The starting design is a 79-residue minibinder that sits against its target mainly through its fourth helix, with the end of its first helix and two loops adding contacts at the edges. The target is the stress-response A/B barrel domain-containing protein from Rhizoctonia solani, and the surface being covered is mostly helical, flanked by loops and a strand. Every structure here, and every change in binding, is the output of a computer model judging predicted interfaces; nothing is measured, and whether any of these designs really binds is unknown.

Target sequence: MIIHFVLFKLKSQPGATQEQLDEFKKSARREIADALGKVPGPFVPMQFGAPLLTERTKDYDFALFARFKDRTALDAYAVSDEHTSVVNNVIRPRTELEETIDYDLEIPDDTW
Starting design: SLEEMERVLAEVMAESDRTPESFREKAEEKAGQLSSEKLREDFLDAVREGVEAGKEYPAHQQYYYAVKYALDQMRALAQ

Predicted complex (target, then binder):
Amino acid sequence: MIIHFVLFKLKSQPGATQEQLDEFKKSARREIADALGKVPGPFVPMQFGAPLLTERTKDYDFALFARFKDRTALDAYAVSDEHTSVVNNVIRPRTELEETIDYDLEIPDDTW
Amino acid sequence: SLEEMERVLAEVMAESDRTPESFREKAEEKAGQLSSEKLREDFLDAVREGVEAGKEYPAHQQYYYAVKYALDQMRALAQ
């Protein structure tokens, strides 16, 4: 199976207080997770999270973890209108998209 | 037909290295599977235009947007 592992940097707001920035980032994580979670393709629901510890994250502060049956399923998801619409309308306004790390790897199906 | 182009595109995607250059190179290798010169020309034109359109996106997305726009153009040509 294919693991689709992505790290995002959520956007900062110039002039925002720390409280305002924290609330913006919490809302951004929720909205991205809700929108991407509706996109078909993964054979189990996608998982999302913020880092447990921030000291070694290099400012990455949101991650997703998705499982695809094979590369064909991943590629179909990635080019789908549903996915590209979420990227352009939900993810791009909330993330430093050029900083996004996309780390896809193949693992044996019996990893569980 | 569109079905033929989509089938060849699926093979290109399965065998490419998920870069725009690999996509173009693999598409050129497999275009000979198409049943007519017109289908081959339409397929390759769609791929080239898709790769150009994908350049407007971040590097890690350029492959997928290149493929998406190529597919959109193949569908438009089939109408």
């Amino acid at each position: 199976m294919i693991i689709h592992f992505v790290l995002f940097k959520l956007k900062s707001q110039p002039g925002a207080t720390q409280e305002q920035l924290d609330e913006f980032k919490k809302s951004a994580r929720r909205e991205i997770a809700d929108a991407l979670g509706k996109v078909p393709g993964p054979f189990v629901p996608m998982q999302f999270g913020a880092p447990l510890l921030t000291e070694r994250t290099k400012d990455y502060d949101f991650a997703l973890f998705a499982r695809f049956k094979d590369r064909t399923a991943l590629d179909a998801y990635a080019v789908s209108d549903e996915h590209t619409s979420v990227v352009n309308n939900v993810i791009r306004p909330r993330t430093e998209l050029e900083e996004t790390i996309d780390y896809d790897l193949e693992i044996p199906d019996d990893t569980w | 037909s569109l079905e033929e182009m989509e089938r060849v595109l699926a093979e290109v995607m399965a065998e490419s290295d998920r870069t725009p250059e690999s996509f173009r190179e693999k598409a050129e290798e497999k275009a000979g599977q198409l049943s007519s010169e017109k289908l081959r020309e339409d397929f390759l034109d769609a791929v080239r235009e898709g790769v150009e359109a994908g350049k407007e996106y971040p590097a890690h997305q350029q492959y997928y947007y290149a493929v998406k726009y190529a597919l959109d153009q193949m569908r438009a040509l089939a109408q």

On the binder's helix 4, Tyr64 hydrogen-bonds to the target's Asp75 and lies over Ala78 and Val79, Val67 also meets Val79, Lys68 forms a salt bridge with Asp81, and His60 rests on Thr100 and Asp102. Met13, on helix 1, covers Asp75 and Val79. In the loop that follows, the backbone of Ser16 hydrogen-bonds to the target's Arg71, while the binder's Arg18 lies against that same arginine, positive beside positive. Pro58, in the loop before helix 4, touches Leu97 and Glu98. Each design below is compared with the running best, which at first is this starting design.

The first design puts alanine in place of Arg18 and phenylalanine in place of His60. Against the running best it is predicted to be weaker, so neither swap is kept. Arg18 starts out against Arg71, and His60 against Thr100 and Asp102. The model gives no dependable placement for the new side chains, so their contacts cannot be read. One possible reason is that alanine is too small to replace the contact Arg18 makes, but the two swaps are not separated.

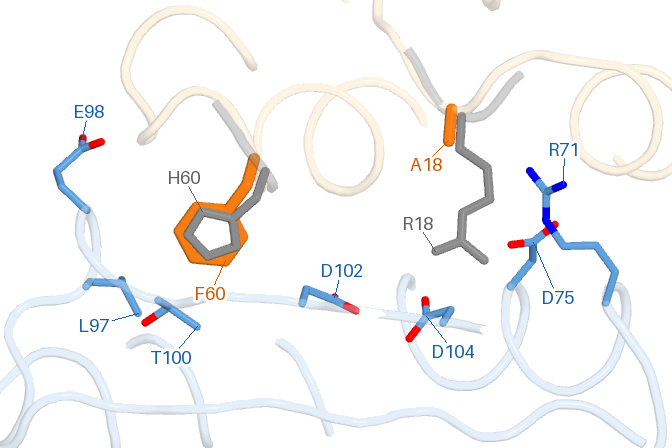
Alanine in place of Arg18 and phenylalanine in place of His60, with the old side chains in gray, the new ones in orange and target residues including Arg71, Thr100 and Asp102 in blue. Dashes in these pictures mark polar contacts in a single prediction; only those that persist from model to model count as bonds in the text.

The next design puts tyrosine in place of Arg18 and tryptophan in place of Tyr57, in the loop before helix 4. With the running best as reference, it is predicted to be better, and both swaps are carried forward. Tyr18 hydrogen-bonds to Arg71 and Asp75 and packs against both, where Arg18 had only the contact with Arg71. Trp57 covers Val87, Asn88, Arg92 and Leu97, where Tyr57 had only grazed the surface. Met13 loses its contact with Val79, while Lys68 gains one there. The likely reason is that both new side chains contact more of the target, though the share owed to each is unknown.

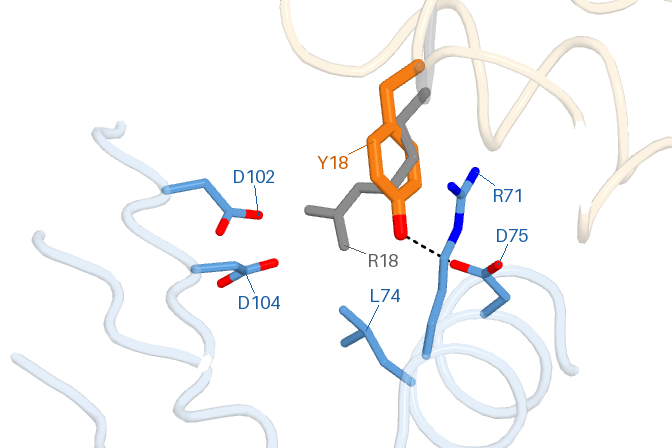
Tyrosine in place of Arg18, shown near the target's Arg71 and Asp75.

Next come tyrosine in place of His60 and histidine in place of Tyr64, both on helix 4. Checked in silico, the pair looks like a binder upgrade, and both swaps join the running best. His60 had been resting on Glu98; Tyr60 hydrogen-bonds to the backbone of Leu97 and packs on Thr100 and Asp102. His64 keeps the contacts Tyr64 had, with its hydrogen bond to Asp75 and its packing on Asp75, Ala78 and Val79. The visible gain is therefore at position 60, but the swaps are made together and the credit stays shared.

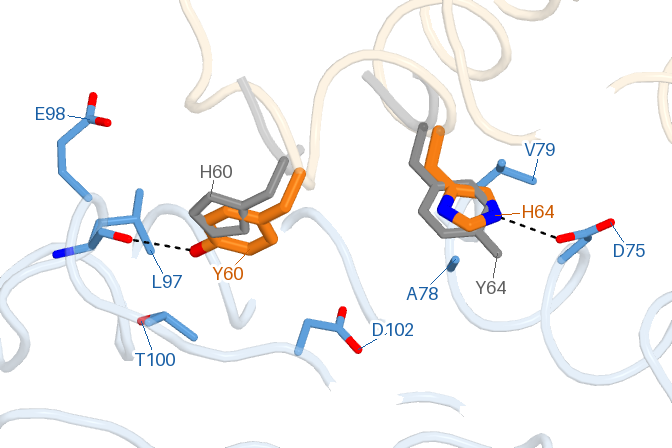
Tyrosine in place of His60 and histidine in place of Tyr64, with the target's Asp75, Val79, Leu97 and Thr100 among the residues drawn.

The following design places leucine at position 60, in place of Tyr60, and tyrosine in place of His64. Our model estimates that this pair strongly diminishes binding, and the running best is unchanged. Leu60 still packs on Thr100 and Asp102 but loses the hydrogen bond to the backbone of Leu97, as expected of a side chain with no polar group. Tyr64 shows the same contacts as His64, and Tyr18 loses its packing on Asp75. The missing hydrogen bond may contribute, but it hardly accounts for so large a predicted drop.

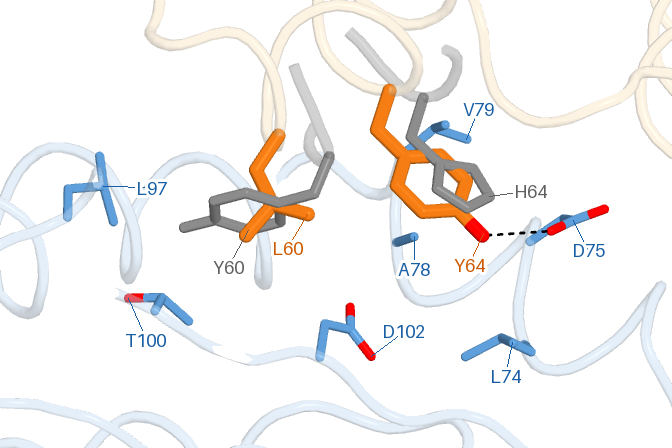
Leucine in place of Tyr60 and tyrosine in place of His64, near the target's Asp75, Val79, Leu97 and Thr100.

Two further helix 4 swaps are tyrosine in place of Gln61 and tyrosine in place of Val67. On the target, the pair is a probable impairment, predicted to be a large one, and is not kept. Gln61 had made only slight contact with Val87 and Leu97, whereas Tyr61 packs on both. Tyr67 still meets Val79, as Val67 did. Nearby, Tyr60 and Tyr65 gain hydrogen bonds to Thr100 and Thr84, while Trp57 loses Leu97 and Lys68 loses its packing on Val79. The contacts do not explain the result; two bulky side chains may disturb their neighbors.

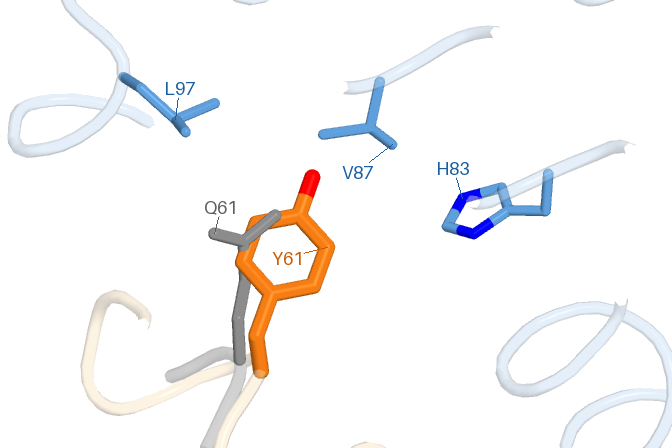
Tyrosine in place of Gln61, close to the target's Val87 and Leu97.

A single swap then puts lysine in place of His64. Against the running best it is predicted to be far weaker, and His64 stays. The histidine hydrogen-bonds to Asp75 and packs on Asp75, Ala78 and Val79; the lysine has no placement the model can settle on. Because nothing else changes, the loss belongs to this position. A plausible reason is that a long charged chain suits the nonpolar Ala78 and Val79 poorly, even with Asp75 close by.

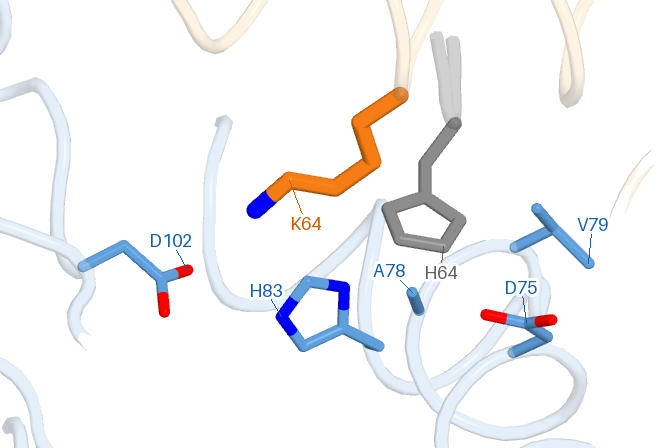
Lysine in place of His64, beside the target's Asp75, Ala78 and Val79.

Next, phenylalanine takes the place of Tyr18 and tryptophan the place of Tyr63 on helix 4. With the running best as reference, the pair is predicted to be far worse and is dropped. Tyr18 hydrogen-bonds to Arg71 and Asp75, and Tyr63 hydrogen-bonds to Arg71. Neither replacement is placed with confidence. Phenylalanine keeps the ring of Tyr18 but lacks its hydroxyl, so lost hydrogen bonding is a reasonable inference, with the two swaps unresolved.

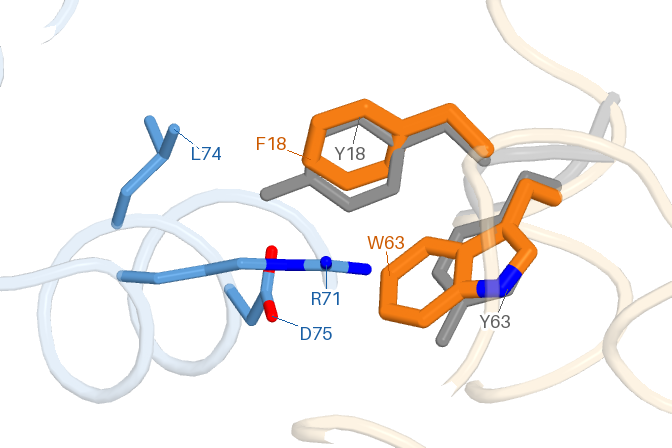
Phenylalanine in place of Tyr18 and tryptophan in place of Tyr63, around the target's Arg71 and Asp75.

Valine in place of Met13 and lysine in place of Tyr18 make up the next design. Checked in silico, it looks like a severe binder downgrade, and the running best stands. Met13 packs on Asp75 and hydrogen-bonds through its backbone to Arg71, which Tyr18 also engages. The new contacts cannot be read. Lysine would bring a positive charge toward the positive Arg71, which may be part of the trouble, but the valine could matter too.

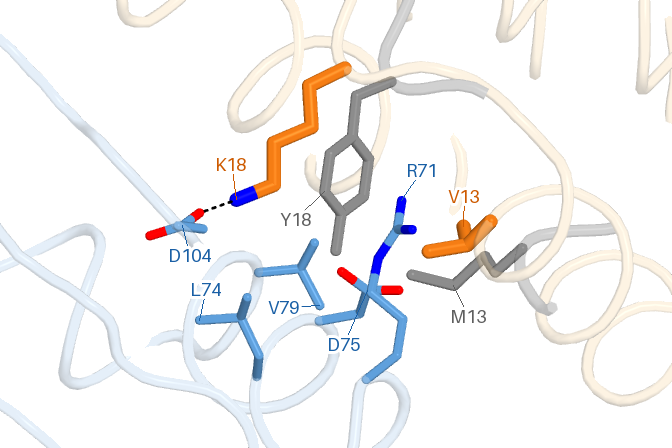
Valine in place of Met13 and lysine in place of Tyr18, with the target's Arg71, Asp75 and Val79 among the residues drawn.

Another pair near Arg71 is lysine in place of Ser16 and methionine in place of Tyr18. Our model estimates that it greatly diminishes binding, and neither swap is carried forward. Ser16 offers Arg71 a backbone hydrogen bond, and Tyr18 adds its own to Arg71 and Asp75. The replacements have no reliable placement. Methionine has size but cannot replace the tyrosine's hydroxyl, a possible reason that leaves the effect of Lys16 open.

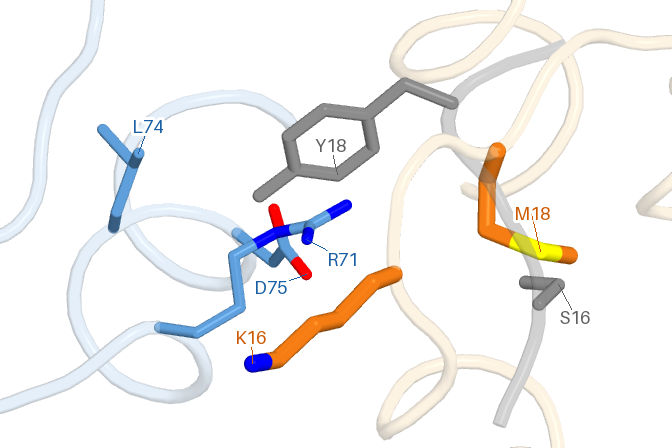
Lysine in place of Ser16 and methionine in place of Tyr18, near the target's Arg71, Leu74 and Asp75.

On helix 4, aspartate now replaces Gln61 and valine replaces Ala70. On the target, this is a probable impairment by the model's estimate, and the running best remains. Gln61 only grazes Val87 and Leu97; Asp61 instead lies near the target's Asp102, negative beside negative. Position 70 has no steady target contact before or after. Tyr60 gains a hydrogen bond to Thr100, yet the prediction still falls. Charge repulsion at Asp61 is the likelier reason, though Val70 is not excluded.

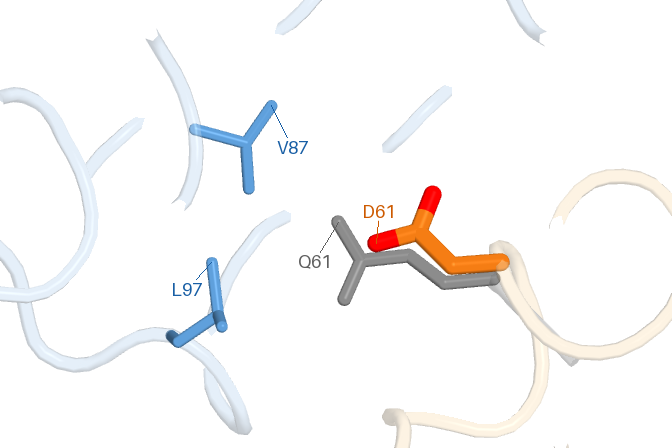
Aspartate in place of Gln61, with the target's Val87 and Leu97.

Isoleucine in place of Val67 is tried alone. Against the running best it is predicted to be equivalent, and Val67 is retained. Both side chains pack on Val79. The two are alike in character, nonpolar and branched, and the slightly larger one seems to find nothing more to touch.

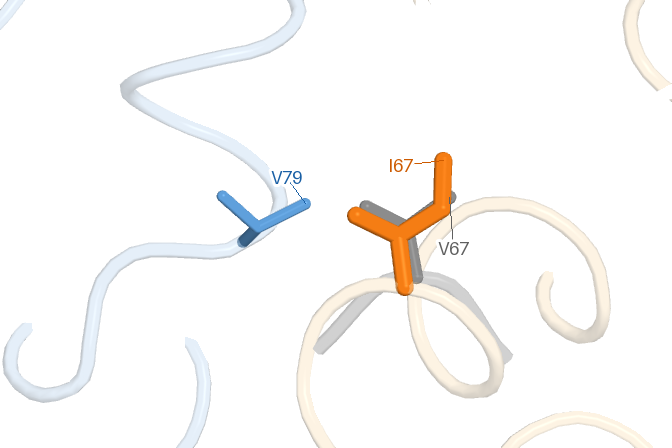
Isoleucine in place of Val67, against the target's Val79.

The next design has arginine in place of Tyr18 and glutamate in place of Ser22 on helix 2. With the running best as reference, it is predicted to be far worse, and Tyr18 and Ser22 stay. Arg18 forms salt bridges with Asp75 and Asp104, but it also sits beside Arg71 and gives up the tyrosine's hydrogen bonds. Position 22 has no steady target contact either way. Like charge against Arg71 probably offsets some of what the salt bridges offer.

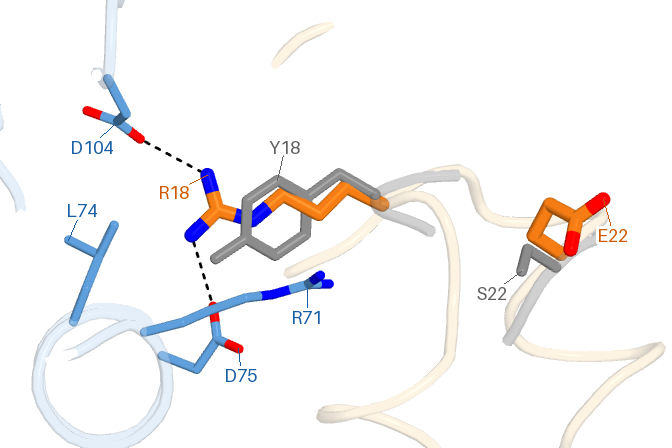
Arginine in place of Tyr18 and glutamate in place of Ser22, with the target's Arg71, Asp75 and Asp104 drawn.

Phenylalanine in place of Met13 and valine in place of Pro58 follow. Checked in silico, the pair looks like a large binder downgrade and is not kept. Met13 packs on Asp75 and offers a backbone hydrogen bond to Arg71, while Pro58 packs on Leu97 and Glu98. With no trustworthy placement for either replacement, the contacts do not show which swap does the harm. The rigid ring of phenylalanine may fit less easily than flexible methionine.

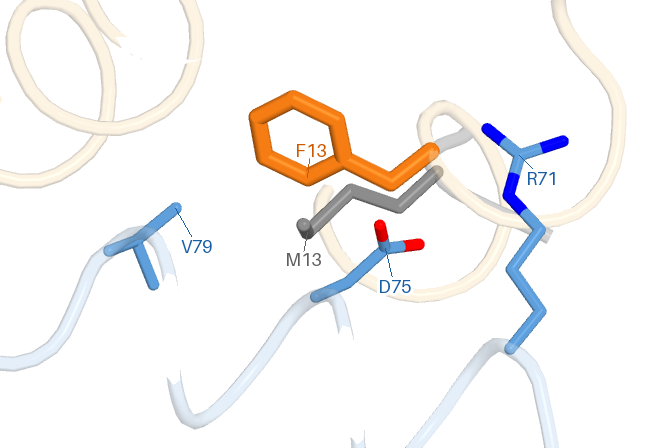
Phenylalanine in place of Met13, laid onto the earlier design's pose near the target's Arg71, Asp75 and Val79.

Tryptophan in place of Tyr63 returns, now with phenylalanine in place of Lys68. Our model estimates that the pair strongly diminishes binding, and both original residues stay. Tyr63 hydrogen-bonds to Arg71; Lys68 packs on Val79 and Thr84 and forms a salt bridge with Asp81. The new side chains are not dependably placed. Phenylalanine has no charge with which to answer Asp81, a likely cost, but the tryptophan shares the change.

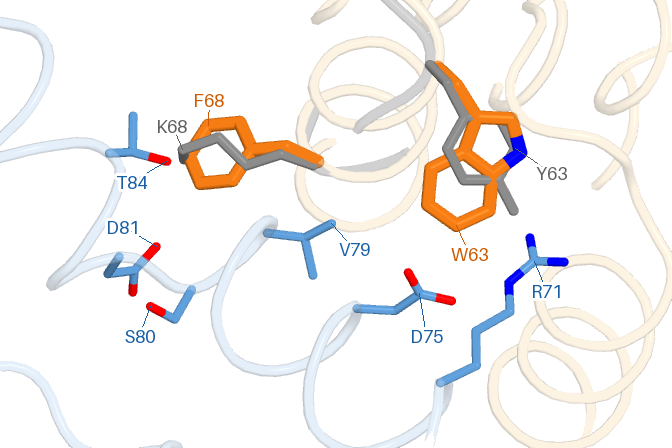
Tryptophan in place of Tyr63 and phenylalanine in place of Lys68, around the target's Arg71, Asp81 and Thr84.

Arginine in place of Tyr18 also returns, this time with tyrosine in place of His64. On the target, the pair is a probable impairment, again predicted to be large, and is set aside. Arg18 shows the same salt bridges to Asp75 and Asp104 and the same like-charge contact with Arg71. Tyr64 matches the listed contacts of His64. The contacts therefore point toward Arg18 as a source of trouble, without clearing Tyr64.

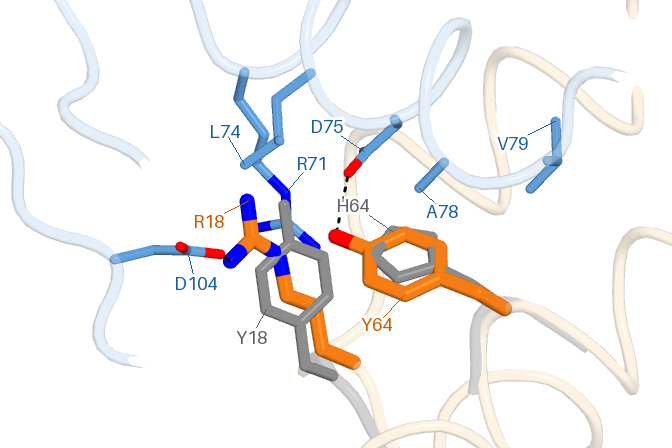
Arginine in place of Tyr18 and tyrosine in place of His64, with the target's Arg71, Asp75, Val79 and Asp104 among the residues drawn.

Methionine in place of Gln61 is another single swap. Against the running best it is predicted to be far stronger, and it is carried forward. Gln61 had barely met Val87 and Leu97; Met61 packs on Leu97. A nonpolar, flexible side chain suits a leucine better than a polar one does, which is the probable reason, although one added contact seems small for so large a predicted gain.

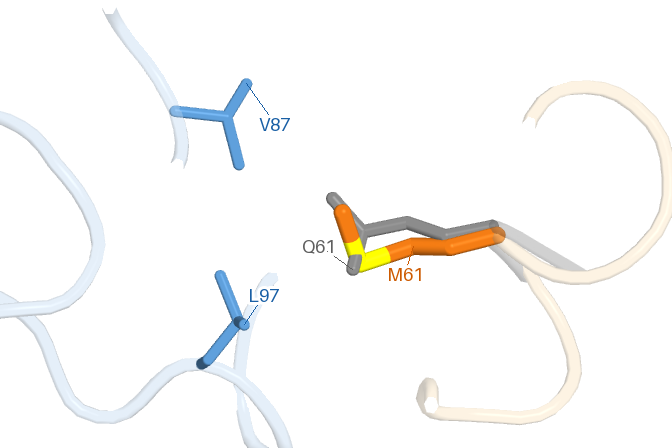
Methionine in place of Gln61, beside the target's Val87 and Leu97.

This is the overall best design. It differs from the start by Tyr18, Trp57, Tyr60, Met61 and His64, and is predicted to bind far better than the start.

Final design: SLEEMERVLAEVMAESDYTPESFREKAEEKAGQLSSEKLREDFLDAVREGVEAGKEWPAYMQYHYAVKYALDQMRALAQ

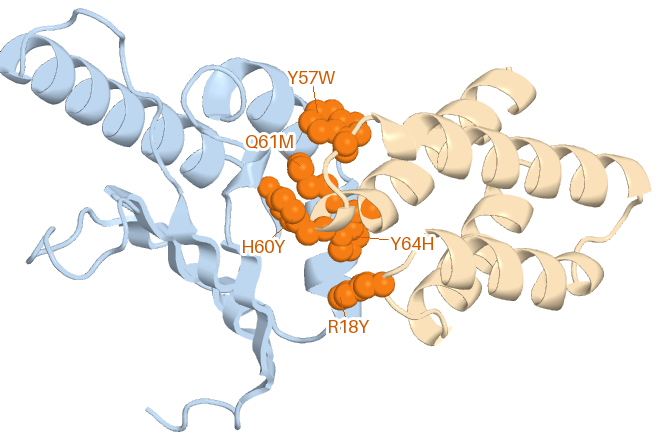
The whole final complex, with the target in pale blue, the binder in pale orange and the side chains that differ from the start as orange spheres.

Taken together, the predictions favor a binder that treats this surface as three neighboring patches. Around Arg71 and Asp75, they favor tyrosine at position 18, able to hydrogen-bond to both; every replacement tried there scores worse, though always alongside another swap. Arginine or lysine there is best avoided, since Arg71 is already positive. Met13 and the backbone of Ser16 support this patch, and changes to them fare badly only in pairs.

Along the middle of helix 4, His64 serves Asp75, Ala78 and Val79, and lysine there is clearly disfavored because it was tested alone. Tyrosine at 64 keeps the same contacts but appears only in mixed designs, so its cost is uncertain. Position 67 wants a modest nonpolar side chain, with valine and isoleucine equivalent. Lys68 is worth keeping for its salt bridge with Asp81, though its one replacement was tested with a second swap.

Around Leu97, the predictions favor broad or nonpolar contact: Trp57, Pro58, Tyr60 with its hydrogen bond to the leucine's backbone, and above all Met61, the one gain isolated to a single swap. Aspartate at 61, near Asp102, is better avoided, and tyrosine there is doubtful, since it packed well yet came in a design that fared far worse. More contact alone, then, is no guarantee of a better prediction.